User: The target is a subtilisin-like serine protease from Aeropyrum.

Target sequence: MTAGIRLYRVYYSTYNDDVHSRIVEELRSRFGVEVRDHRSTVVREFRFVEVLLGEPGREAEIEEAVKSHGDSVFGVKVEWIDTTR

Starting nanobody, numbered sequentially: QWQLVESGGGLVQAGGSLRLSCTASGRGFSKLDMGWYRQTAGNEREWVAYILRFGITYYADSVKGRFTISRDNAKNTVYLQMNSLKPEDTAVYYCAAADLLLSPDFLAEDYDSWGQGTPVTVSS

Predicted starting complex, target first:
């Protein structure tokens, strides 16, 4: 929203809260960065996380990390957000 | 700010269908997330459906299976196909736009780009 954000937005669906928690922890540990989990109260399977990795070009790595958690995870999208440009 | 124009509202019998449209003017439609909201007198706007810029959709429980949100980026337009309409669907329907998703709960108060609304009345 405001100027100065550089991060990845990660969207996926899963009905399994434990799988979601493992994904968040893997993203934190693999990339060594803060991960913000924006939990939905209205669409329970909707997962929306921000990965505070400030360099572009890592979408495929992040997508692979999320998808590796199995068939209970679907609708995966990763986008790079850069409002500084 | 985007300029948003809704159309397609009207009077329809219960069980019927309507298709709402929202056309955006201004910059970068393909970069917008879009939502439909509805409002009855004396109440706050209620979220109905949301579509992300890359096409993934979400629906409120009260409309799942009956309403479909879609987008046509070539026409700068988002649609709400409303089937199996019920009297409780009667409301003024608004579209909203954002260039970044602000809340995973699709809260109406997070958005400042809205259309003027199109009224829908479902008679019994």
């Amino acid at each position: 929203m405001t100027a100065g954000i550089r991060l990845y937005r990660v969207y996926y669906s899963t009905y399994n809260d434990d799988v979601h928690s493992r994904i968040v922890e893997e993203l934190r540990s693999r990339f060594g960065v803060e991960v913000r989990d924006h939990r939905s109260t209205v669409v329970r399977e909707f997962r929306f996380v921000e990965v505070l990795l400030g360099e572009p070009g890592r979408e495929a790595e992040i997508e692979e990390a999320v998808k590796s958690h199995g068939d209970s995870v679907f609708g995966v999208k990763v986008e790079w957000i850069d409002t500084t440009r | 700010q985007w300029q948003l124009v809704e159309s397609g509202g009207g009077l329809v019998q219960a069980g019927g269908s309507l298709r709402l449209s929202c056309t955006a003017s201004g910059r970068g439609f393909s970069k917008l997330d879009m939502g439909w909201y509805r409002q009855t007198a004396g109440n706050e706007r209620e979220w109905v459906a949301y579509i992300l810029r890359f096409g993934i959709t979400y629906y409120a429980d009260s409309v799942k299976g009956r309403f479909t949100i879609s987008r046509d980026n070539a026409k700068n337009t988002v649609y709400l196909q409303m089937n199996s309409l019920k009297p409780e669907d009667t409301a003024v329907y608004y579209c909203a736009a954002a260039d970044l998703l602000l809340s995973p709960d699709f809260l109406a108060e997070d958005y400042d780009s809205w259309g003027q609304g199109t009224p829908v009345t479902v008679s019994s």

Reply: All structures and binding effects here are computed predictions, not experimental findings.

User: What do R53→G, I56→L and F106→L do to the nanobody?

Reply: Predicted affinity falls sharply. Originally, R53 forms a salt bridge with target E79, I56 rests against target G75 and K77, and F106 meets target F46. The mutant gives up a charge and an aromatic ring, but it cannot be placed reliably, so its contacts are unknown.

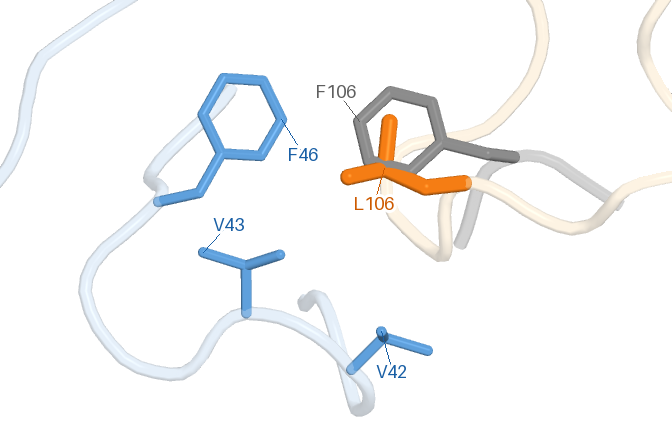
F106→L near target V42, V43 and F46, with the old side chain gray, the new one orange and target residues blue. Each close-up shows one of several predicted models, with close polar atoms joined by dashes; only those that persist from model to model count as bonds in the text.

User: What about Y58→L, Y59→F and D105→Y?

Reply: They are expected to hurt greatly. Y58 lies against target V43 and F46, Y59 only grazes that valine, and D105 hydrogen-bonds to target S40 and T41. A bulky tyrosine may not fit that polar loop, though the mutant's placement is too uncertain to tell.

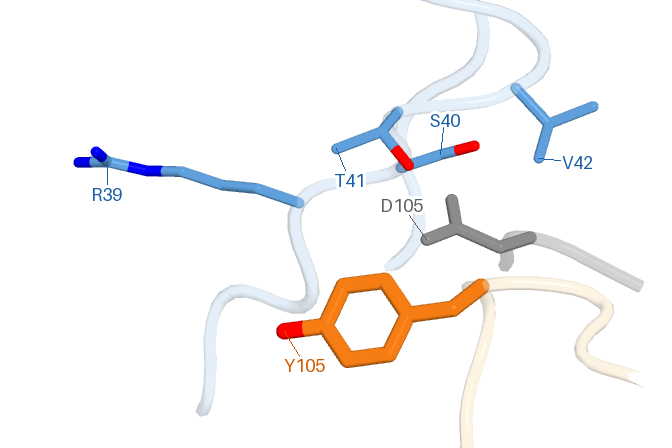
D105→Y beside target S40, T41 and V42.

User: And I56→D, Y59→F and L101→I?

Reply: This set is computed to be strongly unfavorable, with no clear binding arrangement. Aspartate puts a charge at I56's packing site, while isoleucine moves the branch point of a side chain that meets target F46 and F48. Either could disturb the fit.

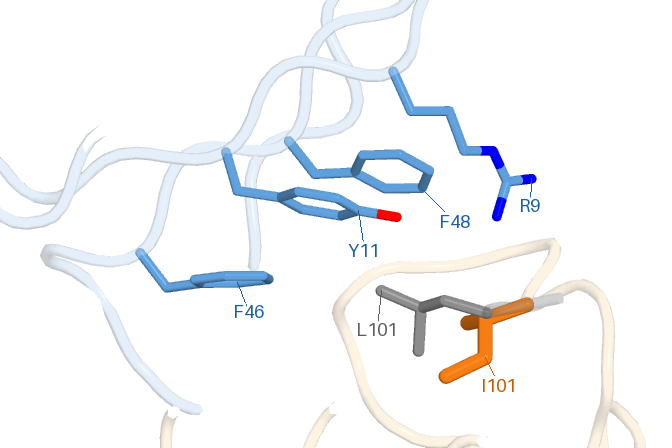
L101→I with target R9, Y11, F46 and F48.

User: How do K31→R, Y58→F and L100→I fare?

Reply: Predicted affinity is much lower. K31 has no stable target contact, Y58 touches target V43 and F46, and L100 leans on target R9 and I81. All three substitutions are conservative, and without a dependable mutant structure the loss is unexplained.

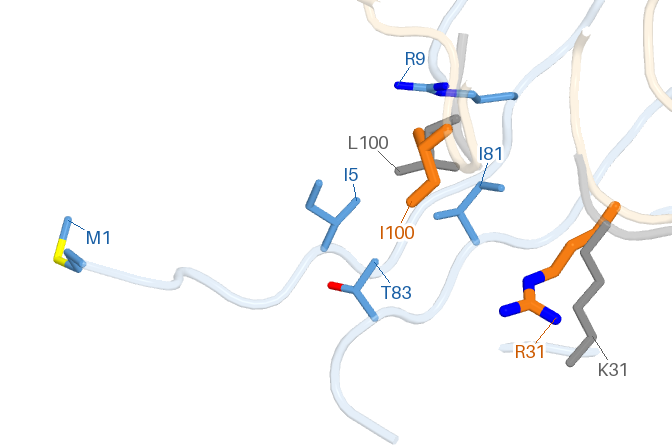
L100→I and K31→R, shown with target R9 and I81.

User: What if Y58→F comes with L101→F and F106→D?

Reply: They are predicted to destabilize the complex severely, leaving its geometry unresolved. All three original residues touch target F46. Placing aspartate beside that nonpolar ring is plausibly costly, although its effect is not isolated.

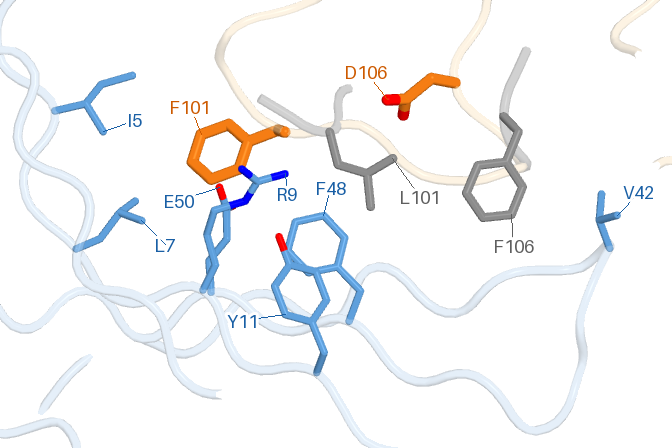
L101→F and F106→D near target R9, Y11, V42 and F48.

User: And Y58→F with F106→V?

Reply: Predicted affinity drops steeply, and no reliable arrangement emerges. Of these two neighbors of target F46, one loses a hydroxyl and the other its whole ring. Valine may be too short to reach.

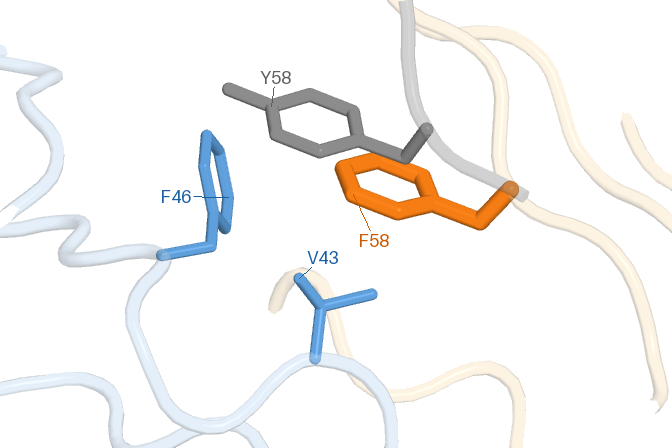
Y58→F beside target V43 and F46.

User: What about A98→V, D99→E and Y111→M?

Reply: These are expected to help, and the mutant becomes the running best. None of these CDR3 positions steadily touches the target before or after. Elsewhere, L101 loses contact with target F46, P104 with target R39, and D105 loses its hydrogen bond to target S40. The contacts do not explain the gain; altered loop shape is one possibility.

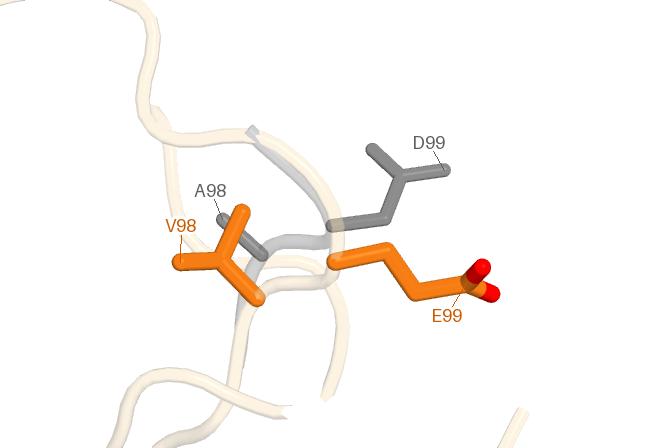
D99→E and A98→V, with no target residue close enough to draw.

User: On that background, what do Y58→F, L102→R and P104→L do?

Reply: Predicted affinity falls. F58 retains the contacts with target V43 and F46, and position 102 stays peripheral. L104 keeps proline's backbone hydrogen bond to target S40 but trades packing against target H38 and S40 for V43. Other contacts rearrange, with L101 leaving target F48, so a reshaped CDR3 may be responsible.

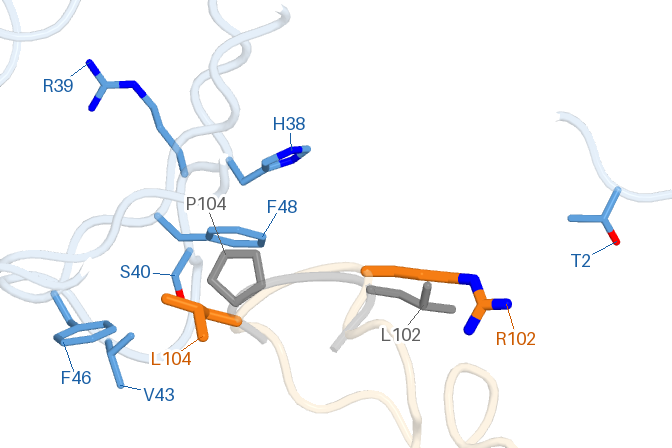
P104→L and L102→R among target H38, S40, V43, F46 and F48.

User: How about F54→D and F106→S?

Reply: The pair is computed to be highly unfavorable. F54 lies against target Y11 and K77, and F106 against target V42 and F46. Small polar groups probably cannot replace those rings, though the mutant has no trustworthy placement.

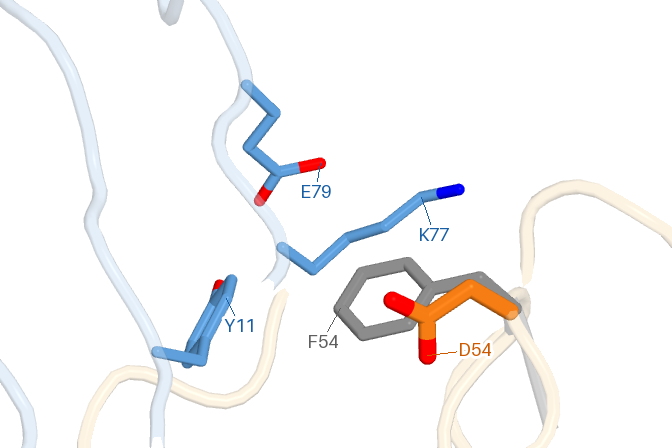
F54→D laid onto the earlier design's pose, near target Y11, K77 and E79.

User: What does P104→M do alone?

Reply: It is expected to hurt badly. Proline nestles among target H38, S40, F46 and F48, whereas the mutant finds no convincing fit. Its compact, rigid ring may hold CDR3 in a shape that flexible methionine cannot maintain.

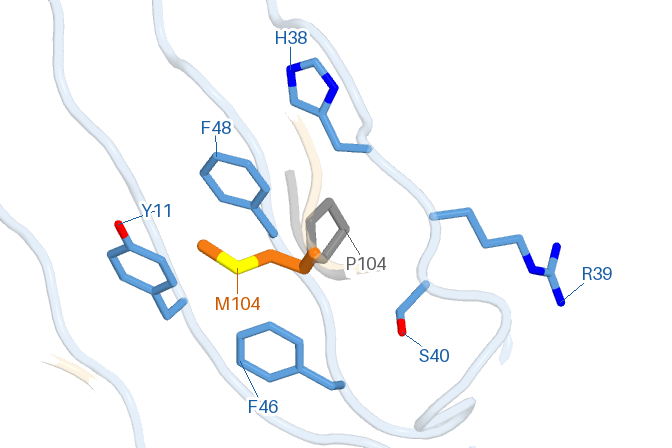
P104→M among target H38, S40, F46 and F48.

User: And I56→R, Y58→Q and P104→D?

Reply: Predicted affinity is far lower. Side chains that sit against target G75, V43 and the F46/F48 patch all become charged or more polar. Burying such groups is probably costly, but the new contacts cannot be established.

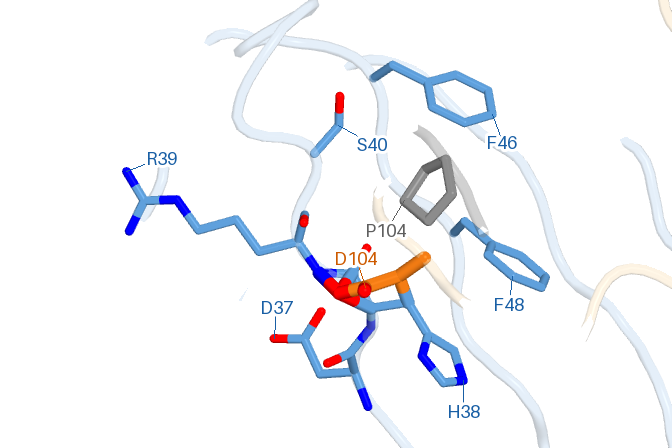
P104→D near target H38, S40, F46 and F48.

User: What happens with R53→Y, D105→S and F106→L?

Reply: They are predicted to destabilize the complex greatly. The salt bridge to target E79 gives way to a hydrogen bond and packing. S105 lacks aspartate's hydrogen bonds to target T41, and L106 keeps target F46 but loses V42. The nanobody also shifts, and no single cause can be separated.

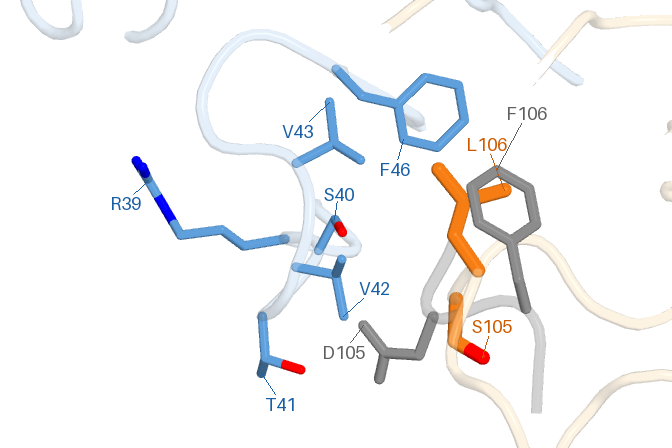
F106→L and D105→S near target T41, V42 and F46.

User: What about Y58→F with L101→M?

Reply: Predicted affinity rises, making this the running best. F58 covers target V43 and F46 as tyrosine does. M101 keeps the backbone hydrogen bond to target R9 and the contact with target F48, and also reaches F46, while L100 gains packing against target R9. Methionine's longer, unbranched chain may suit the aromatic pair, though either substitution could contribute.

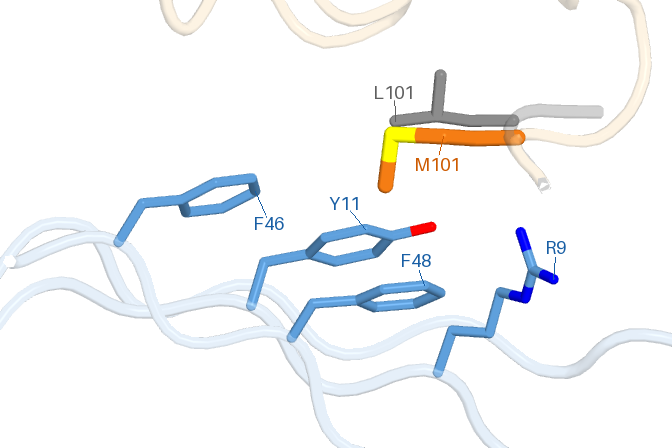
L101→M with target R9, Y11, F46 and F48.

User: From there, what does M101→A do?

Reply: It is computed to be unfavorable. The backbone hydrogen bond to target R9 survives, but contact with target F46 and F48 disappears. This suggests that side-chain packing here matters in its own right.

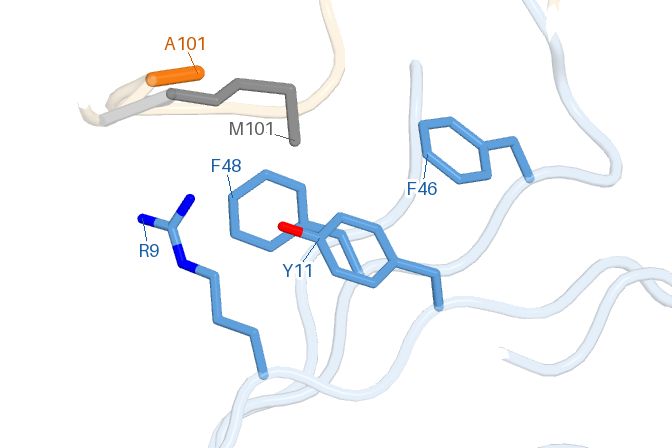
M101→A with target R9, Y11, F46 and F48.

User: And L52→I with M101→I?

Reply: Predicted affinity falls substantially. Position 52 leaves target Y11 and only brushes F46. I101 holds on to target R9 and F48 but loses F46. Branching next to the backbone may fit poorly at either position.

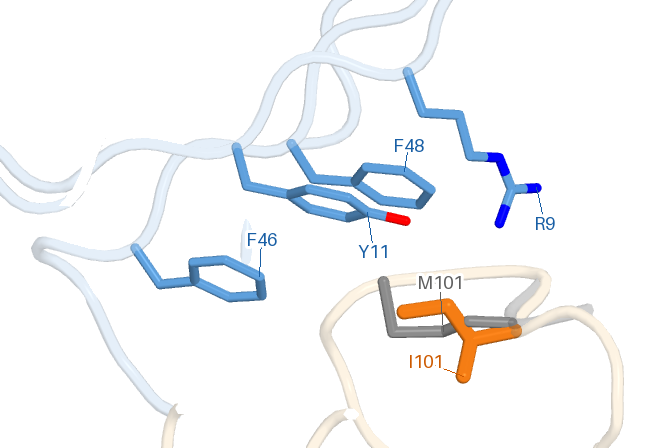
M101→I with target R9, Y11, F46 and F48.

User: How does R53→K fare?

Reply: It is predicted to stabilize the complex and joins the running best. Arginine in this background scarcely reaches target E79, while lysine restores the salt bridge, perhaps because its shorter chain positions the charge better. I56 gains contact with target G75 and K77, and P104 with target R39, although L100 leaves target I81.

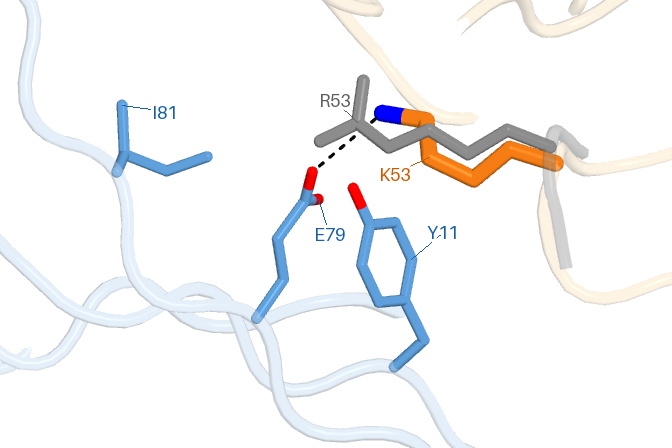
R53→K near target Y11, E79 and I81.

User: What about I56→E, M101→F and F106→W?

Reply: Together they are expected to hurt. F101 adds target Y11 to methionine's contacts, and W106 keeps target F46 while exchanging V42 for V43. E56 loses isoleucine's packing against target G75 and K77 and forms no salt bridge with that lysine. This loss, or crowding by the larger rings, could account for the result.

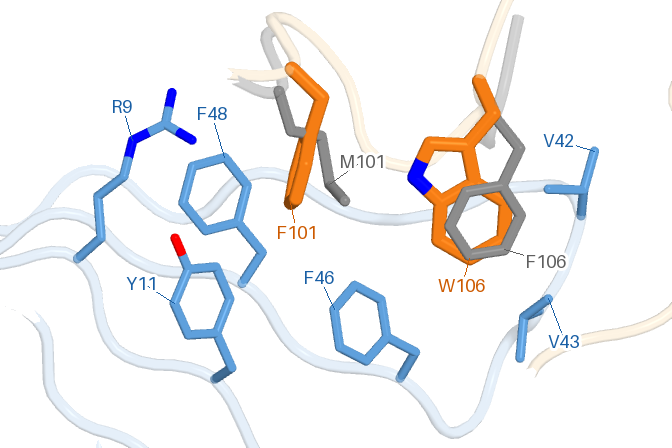
M101→F and F106→W near target Y11, V42, V43, F46 and F48.

User: And F54→W?

Reply: Predicted affinity is essentially unchanged, so F54 stays. Both rings contact target Y11, K77 and E79, and tryptophan's extra surface finds no new partner.

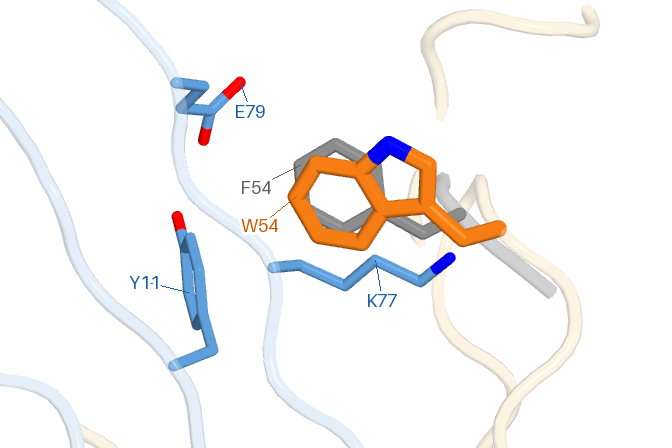
F54→W beside target Y11, K77 and E79.

User: Which design is best overall?

Reply: The one carrying R53→K, Y58→F, A98→V, D99→E, L101→M and Y111→M. Its predicted affinity is much higher than the starting nanobody's, and its interface is modelled with confidence.

Final sequence: QWQLVESGGGLVQAGGSLRLSCTASGRGFSKLDMGWYRQTAGNEREWVAYILKFGITFYADSVKGRFTISRDNAKNTVYLQMNSLKPEDTAVYYCAAVELMLSPDFLAEDMDSWGQGTPVTVSS

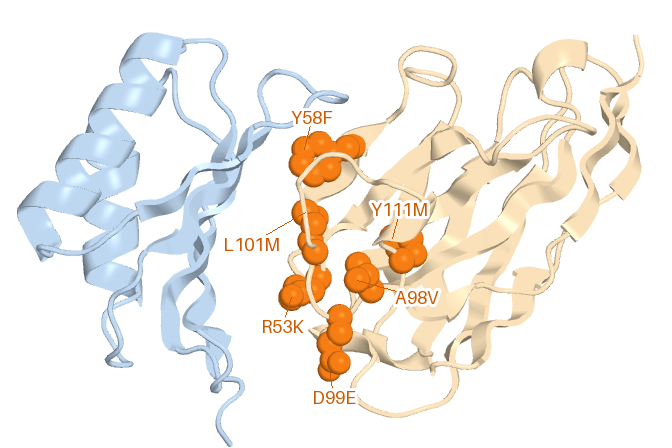
The final complex, with the target pale blue, the nanobody pale orange and side chains that differ from the start as orange spheres.

User: What does this target want from a binder?

Reply: The predictions favor nonpolar coverage of target F46 and F48, which lie in a strand. Nanobody M101 and P104 touch both, while L52, F58 and F106 surround target F46, and W47 covers target V42 and V43. Single substitutions support a long hydrophobic side chain at 101, proline at 104 and lysine at 53, opposite target E79. Phenylalanine and tryptophan serve about equally at 54.

Around this core, the favored design keeps hydrogen bonds from the backbones of 101 and 104 to target R9 and S40, respectively, and from D105 to target T41. It also retains I56 against target G75 and K77, and L100 against target R9. Nanobody V98, E99 and M111 are favored as a group despite having no steady target contact.

The predictions argue against alanine at 101 and methionine at 104. Less directly, because these come in combinations, they disfavor isoleucine at 52 or 101, charges at 54, 56 or 104, replacing D105 and shrinking F106.